Client: The target is sulfur reduction protein DsrE: MDSQRVKIAFLIITDDVQRATPGLVMATRLKVNRGADVRVLFFGPGVKLASSGAIDEQLTAMREAGLVPTACTANADQYGVRAEIDSRPIERLAAGAEVAAYATEGYTVLSF

The starting nanobody, numbered sequentially along its chain, is: EVQLVESGGGVVQPGGSLRLSCAASGFTLSDYYMYWYRQAAGIERELIASITPSGVTLYVDSVKGRFTISRDNSENTMYLQMNSLRAEDTGLYYCARKPSSKRRGRLAKPYWGQGTLVTVSS

Here is the predicted structure of the unmutated complex.
Amino acid sequence: MDSQRVKIAFLIITDDVQRATPGLVMATRLKVNRGADVRVLFFGPGVKLASSGAIDEQLTAMREAGLVPTACTANADQYGVRAEIDSRPIERLAAGAEVAAYATEGYTVLSF
Amino acid sequence: EVQLVESGGGVVQPGGSLRLSCAASGFTLSDYYMYWYRQAAGIERELIASITPSGVTLYVDSVKGRFTISRDNSENTMYLQMNSLRAEDTGLYYCARKPSSKRRGRLAKPYWGQGTLVTVSS
């Protein structure tokens, strides 16, 4: 019963690819190399970054690892990038509910 | 044949300005996600700016407020206006057309220009 599976959530708030990339690479490596329970959430300016093409290599790597990131629908609408997000391997949702779930489900949360 | 040709590099003093051009042929530039990268000696290329087909622009923090990406669709050309240049901006500047991530399938082939050299020196 006492599984020590790492549970970690990566919140990507920045629109700077140089700041976000270490977090996205770490999320992928934890999933692949450690079998971690990993979540990735884009919200705020992070949704603009996810829609920009600047991190598309990382998005493809996450998809190939079986890690499907999420993005805040309200922010996608705010920036006018719903179509860009929907064309990518990203699922839209309500960020408030998702963050609350991280807290109740015991994820360690890292912000970028 | 897809080609990207950068121009406009040169030697400039700190605080100066340059405008780089990326002339595209073999495709309509405004249909694609387009990027500016730079490469300092001994370092991997780093993305510094991007523009989406819909015109949404993005910058890394180190160039925000100093660099502006734009395009002229009638000339099939993308630009990088670089102001308030610093020594750390010295490097080889490339434009690129890179594939967007998709829910399925392989990424398409990226295309790069040959680069244009920017030197910021006293």

Consultant: Every structure and binding outcome here is computed, not measured.

Client: The binder's Gly105, in CDR3, makes a backbone hydrogen bond to target Arg63. With p.Gly105Asn, does the binder become less sticky?

Consultant: No, it is predicted to be about equally sticky. Asn105 has no lasting contact, so that bond looks dispensable. The starting design remains the current lead.

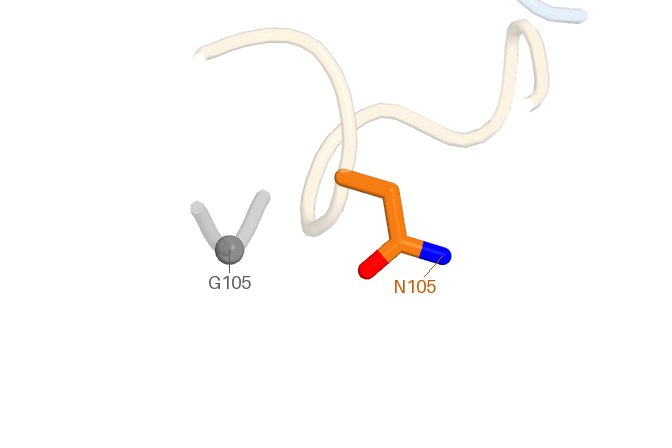
The p.Gly105Asn site, old residue gray and new orange, with no target residue (otherwise blue) near enough to draw. In every panel, a dashed line is a polar contact in that particular model; the description keeps to bonds found in a majority of the models.

Client: The binder's Arg103, also in CDR3, lies against target Arg88, pairs with Glu91 and hydrogen-bonds to the backbones of Asp86, Arg88 and Ile90. Is p.Arg103Lys with p.Gly105Arg predicted to strengthen or weaken binding?

Consultant: Neither; predicted binding stays about the same. The new residues do not hold on to the target, suggesting that Arg103 contributes less than its contacts imply.

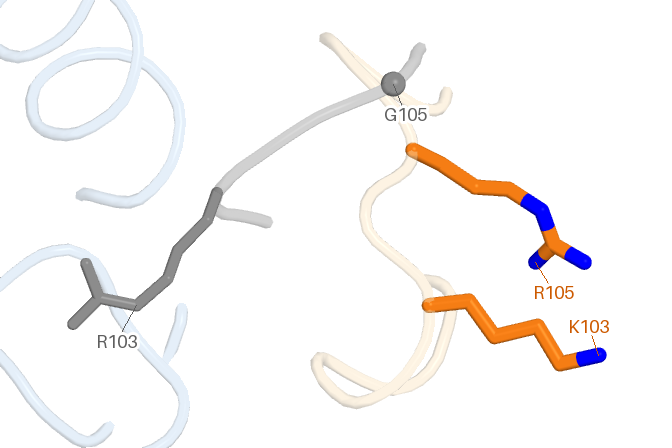
The p.Arg103Lys and p.Gly105Arg sites, with no target residue in range.

Client: The binder's Ser100, in CDR3, only grazes target Asp56 and Arg88. What's the binding verdict on p.Ser100Asn?

Consultant: Indifferent: no real change is predicted. Asn100 grazes the same pair, so this modest polar swap probably adds nothing.

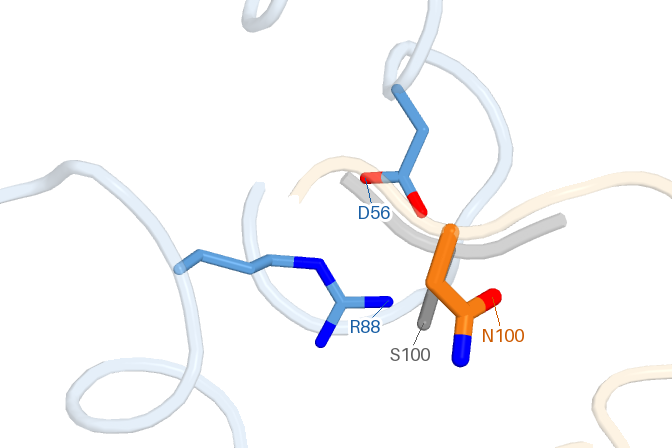
The p.Ser100Asn site beside target Asp56 and Arg88.

Client: The binder's Ser50, in CDR2, brushes target Ser52. Does p.Ser50Phe, together with p.Arg103Glu, make the binder less sticky?

Consultant: Yes, far less sticky in the prediction, with no reliable placement on the target. Phenylalanine may crowd the interface, or glutamate may repel target Glu91; this variant cannot separate the two.

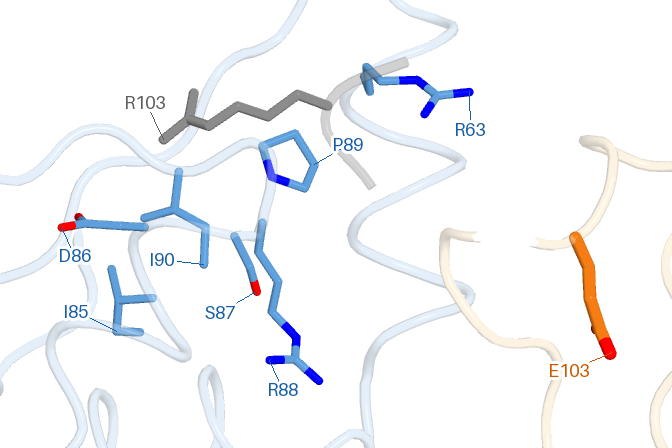
The p.Arg103Glu site with target Arg63 and Ile85 through Ile90.

Client: The binder's Ser101, in CDR3, rests on target Asp56 and hydrogen-bonds to it and Thr60. Is p.Ser101Gly with p.Gly105Ser predicted to strengthen or weaken binding?

Consultant: Neither; predicted binding is about level. Gly101 keeps only the backbone bond to target Asp56, so the serine side chain seems expendable.

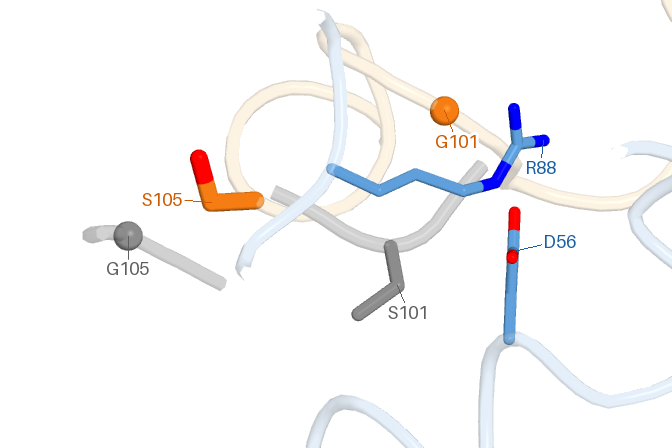
The p.Ser101Gly and p.Gly105Ser sites with target Asp56 and Arg88.

Client: What's the verdict on p.Arg103Tyr alone, replacing the side chain against target Arg88?

Consultant: Unfavorable: weaker predicted binding, and the geometry becomes uncertain. Since lysine is tolerated here, the rigid ring may be the difficulty.

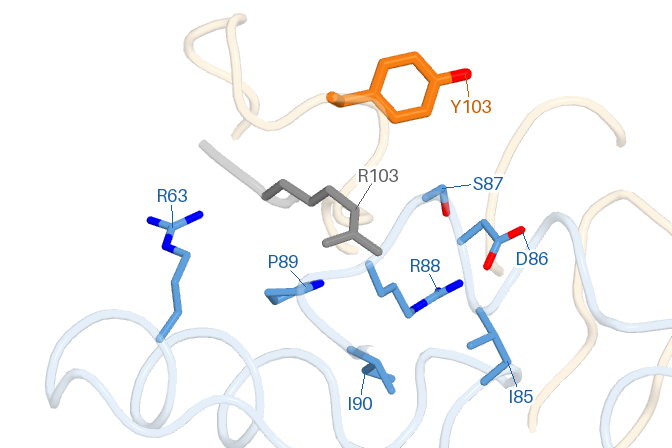
The p.Arg103Tyr site with target Arg63 and Ile85 through Ile90.

Client: With p.Arg103Ala, which trims that same side chain, does the binder become less sticky?

Consultant: No, it is modelled as about equally sticky. Ala103 makes no persistent contact, which again suggests that the arginine's bonds are optional.

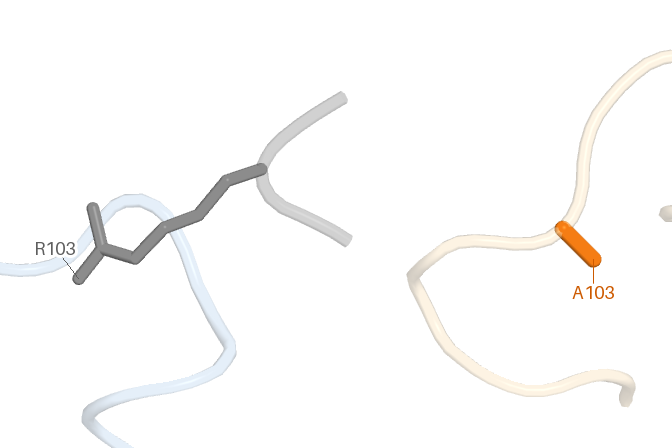
The p.Arg103Ala site, with no target residue nearby.

Client: The binder's Pro110, in CDR3, has no regular contact with the target. Is p.Pro110Leu predicted to strengthen or weaken binding?

Consultant: It is predicted to strengthen it, and this variant becomes the current lead. Leu110 also stays off the target, while binder Tyr35 shifts its hydrogen bond from the backbone of target Gly53 to that of Ser52. The contacts do not explain the gain; removing proline may let the loop settle differently.

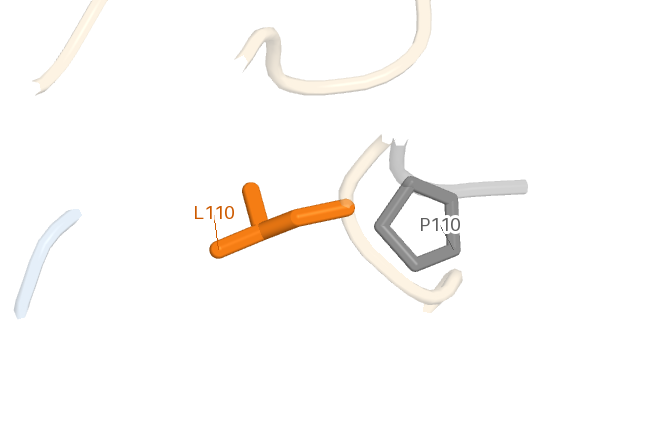
The p.Pro110Leu site, with no target residue close enough to show.

Client: The binder's Tyr33, in CDR1, sits against target Ser52 and hydrogen-bonds to Arg88. What's the verdict on p.Tyr33Phe?

Consultant: Unfavorable: binding is predicted to weaken. Phe33 touches target Ser52, Glu84 and Arg88 but lacks the hydroxyl for that bond, which appears to matter in this design.

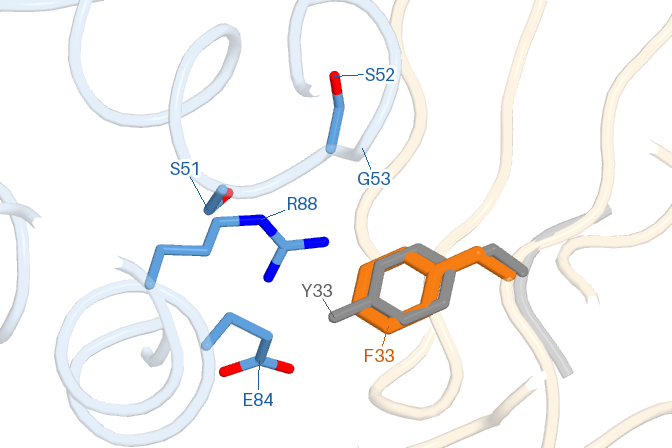
The p.Tyr33Phe site with target Ser52, Glu84 and Arg88.

Client: In the current lead, binder Ser100 has no lasting target contact. With p.Ser100Phe, does the binder become less sticky?

Consultant: No, it is predicted to become stickier, and the change joins Leu110 in the current lead. Phe100 lies against target Ala83 and Glu84, and binder Tyr33 also gains contact with Glu84. The ring probably covers a helical surface that serine cannot reach.

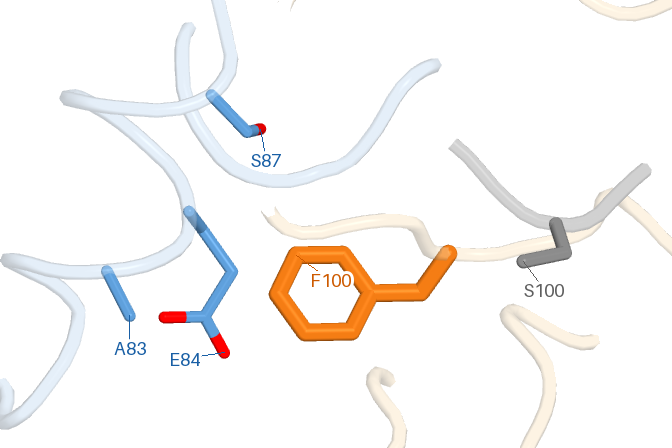
The p.Ser100Phe site with target Ala83, Glu84 and Ser87.

Client: The binder's Ser54, in CDR2, hydrogen-bonds to target Glu84. Is p.Ser54Tyr predicted to strengthen or weaken binding?

Consultant: It is predicted to weaken it. Tyr54 leans on Glu84 without the bond, and binder Tyr33 loses its contact there. A short hydroxyl side chain likely suits that carboxylate better.

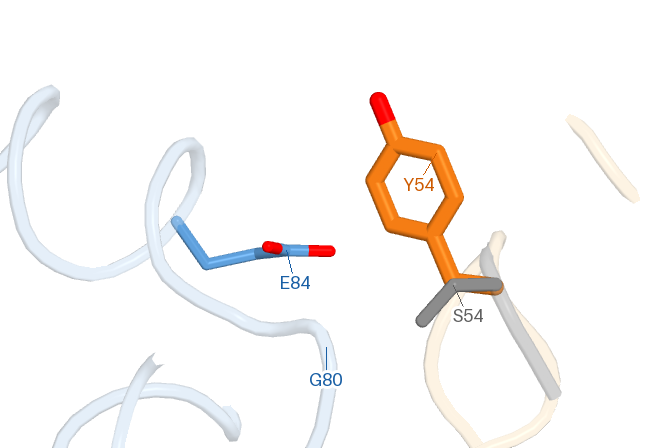
The p.Ser54Tyr site with target Gly80 and Glu84.

Client: The binder's Tyr35, in CDR1, hydrogen-bonds to the backbone of target Ser52. What's the verdict on p.Tyr35His?

Consultant: Unfavorable: much weaker predicted binding, with no dependable arrangement of the complex. Histidine may be too short to reach that backbone.

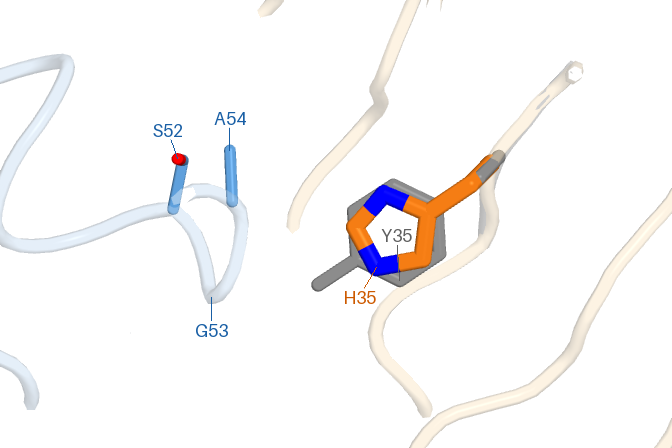
The p.Tyr35His site with target Ser52, Gly53 and Ala54.

Client: With Phe100 present, binder Tyr33 touches target Ser52 and Glu84 and still bonds to Arg88. Does p.Tyr33Phe make this binder less sticky?

Consultant: No, this time it is predicted to be about equally sticky, and the current lead keeps tyrosine. Phe33 contacts all three residues, and binder Ser54 gains a backbone bond to target Glu84. The added support around Glu84 may make the hydroxyl less important.

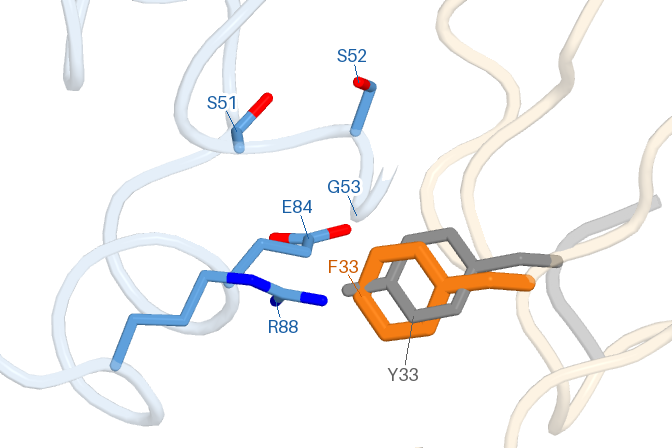
The p.Tyr33Phe site with target Ser51 through Gly53, Glu84 and Arg88.

Client: The binder's Thr52, in CDR2, just skims target Ser52 and Glu84. Is p.Thr52Arg predicted to strengthen or weaken binding?

Consultant: It is predicted to weaken it greatly, leaving the binder's position unresolved. Although target Glu84 offers an opposite charge, there is probably too little room for arginine.

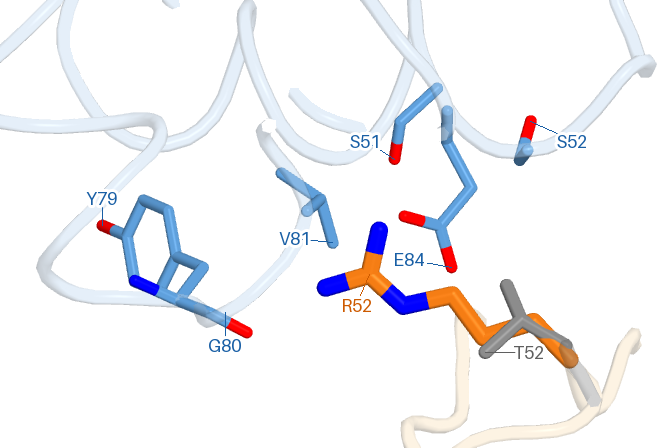
The p.Thr52Arg site with target Ser52, Tyr79, Val81 and Glu84.

Client: The binder's Lys98, in CDR3, forms a salt bridge with target Asp56 and bonds to the Gly53 backbone. What's the verdict on p.Lys98His with p.Ser54Asn, at the serine bonded to target Glu84?

Consultant: Unfavorable: far weaker predicted binding, with no trustworthy placement. Histidine is shorter and mostly uncharged, so it may lose the salt bridge, but Asn54 could also be responsible.

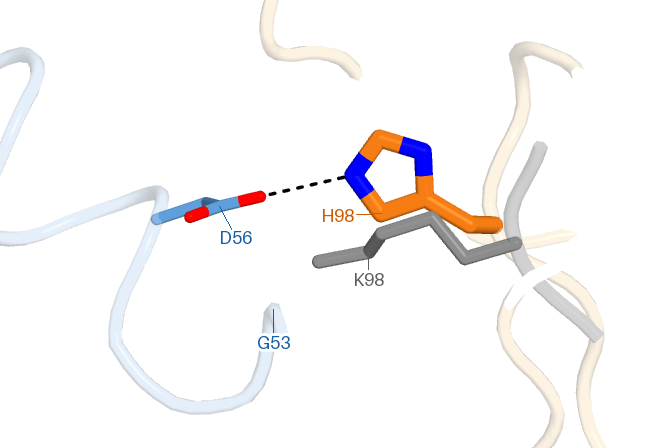
The p.Lys98His site with target Gly53 and Asp56.

Client: Binder Ser101 now only brushes target Ser87. With p.Ser101Gly, plus p.Lys98Thr at that same lysine, does the binder become less sticky?

Consultant: Yes, it is predicted to be much less sticky, and no clear binding geometry emerges. Both variants lacking Lys98 fare badly, which points to its charge and reach, though neither isolates it.

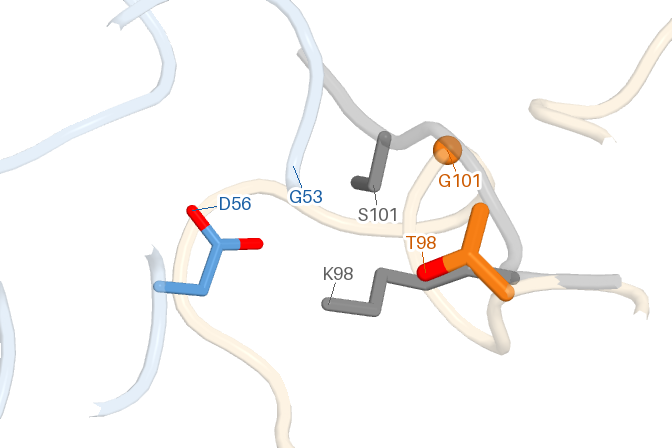
The p.Lys98Thr and p.Ser101Gly sites with target Gly53 and Asp56.

Client: Binder Tyr35 bonds to target Ser52, while Phe100 covers target Ala83 and Glu84. Is p.Tyr35Gln with p.Phe100Lys predicted to strengthen or weaken binding?

Consultant: It is predicted to weaken it sharply. Gln35 only grazes target Ser52, Gly53 and Ala54, Lys100 finds no stable partner, and binder Arg104 lets go of target Ser87 and Arg88. Losing either aromatic residue could account for the drop.

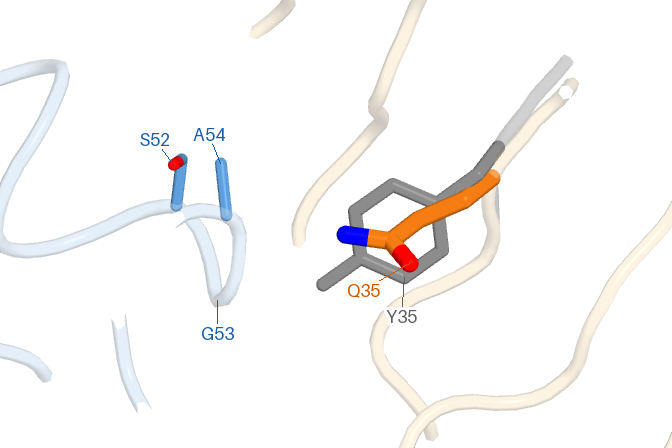
The p.Tyr35Gln site with target Ser52, Gly53 and Ala54.

Client: In CDR3, binder Arg104 lies against target Ser87 and Arg88 and bonds to the backbones of Arg88 and Ile90, while binder Ser101 skims Ser87. What's the verdict on p.Ser101Pro with p.Arg104Gly?

Consultant: Favorable: stronger predicted binding, making this the current lead. Pro101 settles against target Ser87 and Arg88, Gly104 only brushes Ser87, and binder Thr57 gains a backbone bond to target Lys48. Proline may brace the loop while glycine lets it turn, but their effects cannot be separated.

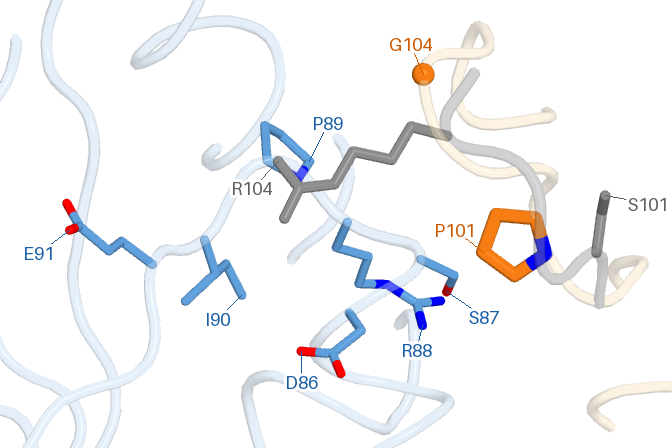
The p.Ser101Pro and p.Arg104Gly sites with target Asp86 through Glu91.

Client: Which design ranks best overall?

Consultant: The one combining p.Pro110Leu, p.Ser100Phe, p.Ser101Pro and p.Arg104Gly. It has a confidently modelled interface and is predicted to bind far better than the start. Its sequence is: EVQLVESGGGVVQPGGSLRLSCAASGFTLSDYYMYWYRQAAGIERELIASITPSGVTLYVDSVKGRFTISRDNSENTMYLQMNSLRAEDTGLYYCARKPFPKRGGRLAKLYWGQGTLVTVSS

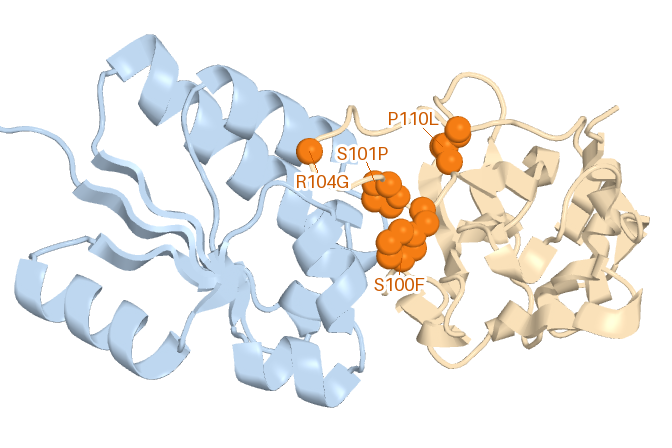
The final complex, target pale blue and binder pale orange, with side chains that differ from the start as orange spheres.

Client: What does this target want from a binder?

Consultant: The predictions favor polar side chains of suitable reach: binder Tyr35 for the backbone of target Ser52, binder Ser54 for target Glu84, and probably a positive Lys98 for target Asp56. Binder position 33 works with an aromatic ring, tyrosine being the safer choice. In CDR3, they favor Phe100 against the target helix at Ala83 and Glu84, Pro101 paired with Gly104, and leucine over proline at 110.

They argue against bulky replacements at binder positions 52 and 54, shorter side chains at 35 and probably 98, tyrosine at 103, and Phe50 combined with Glu103. The other changes tried at 103 and 105 make little predicted difference, so a residue with many modelled contacts need not be one that carries the interface.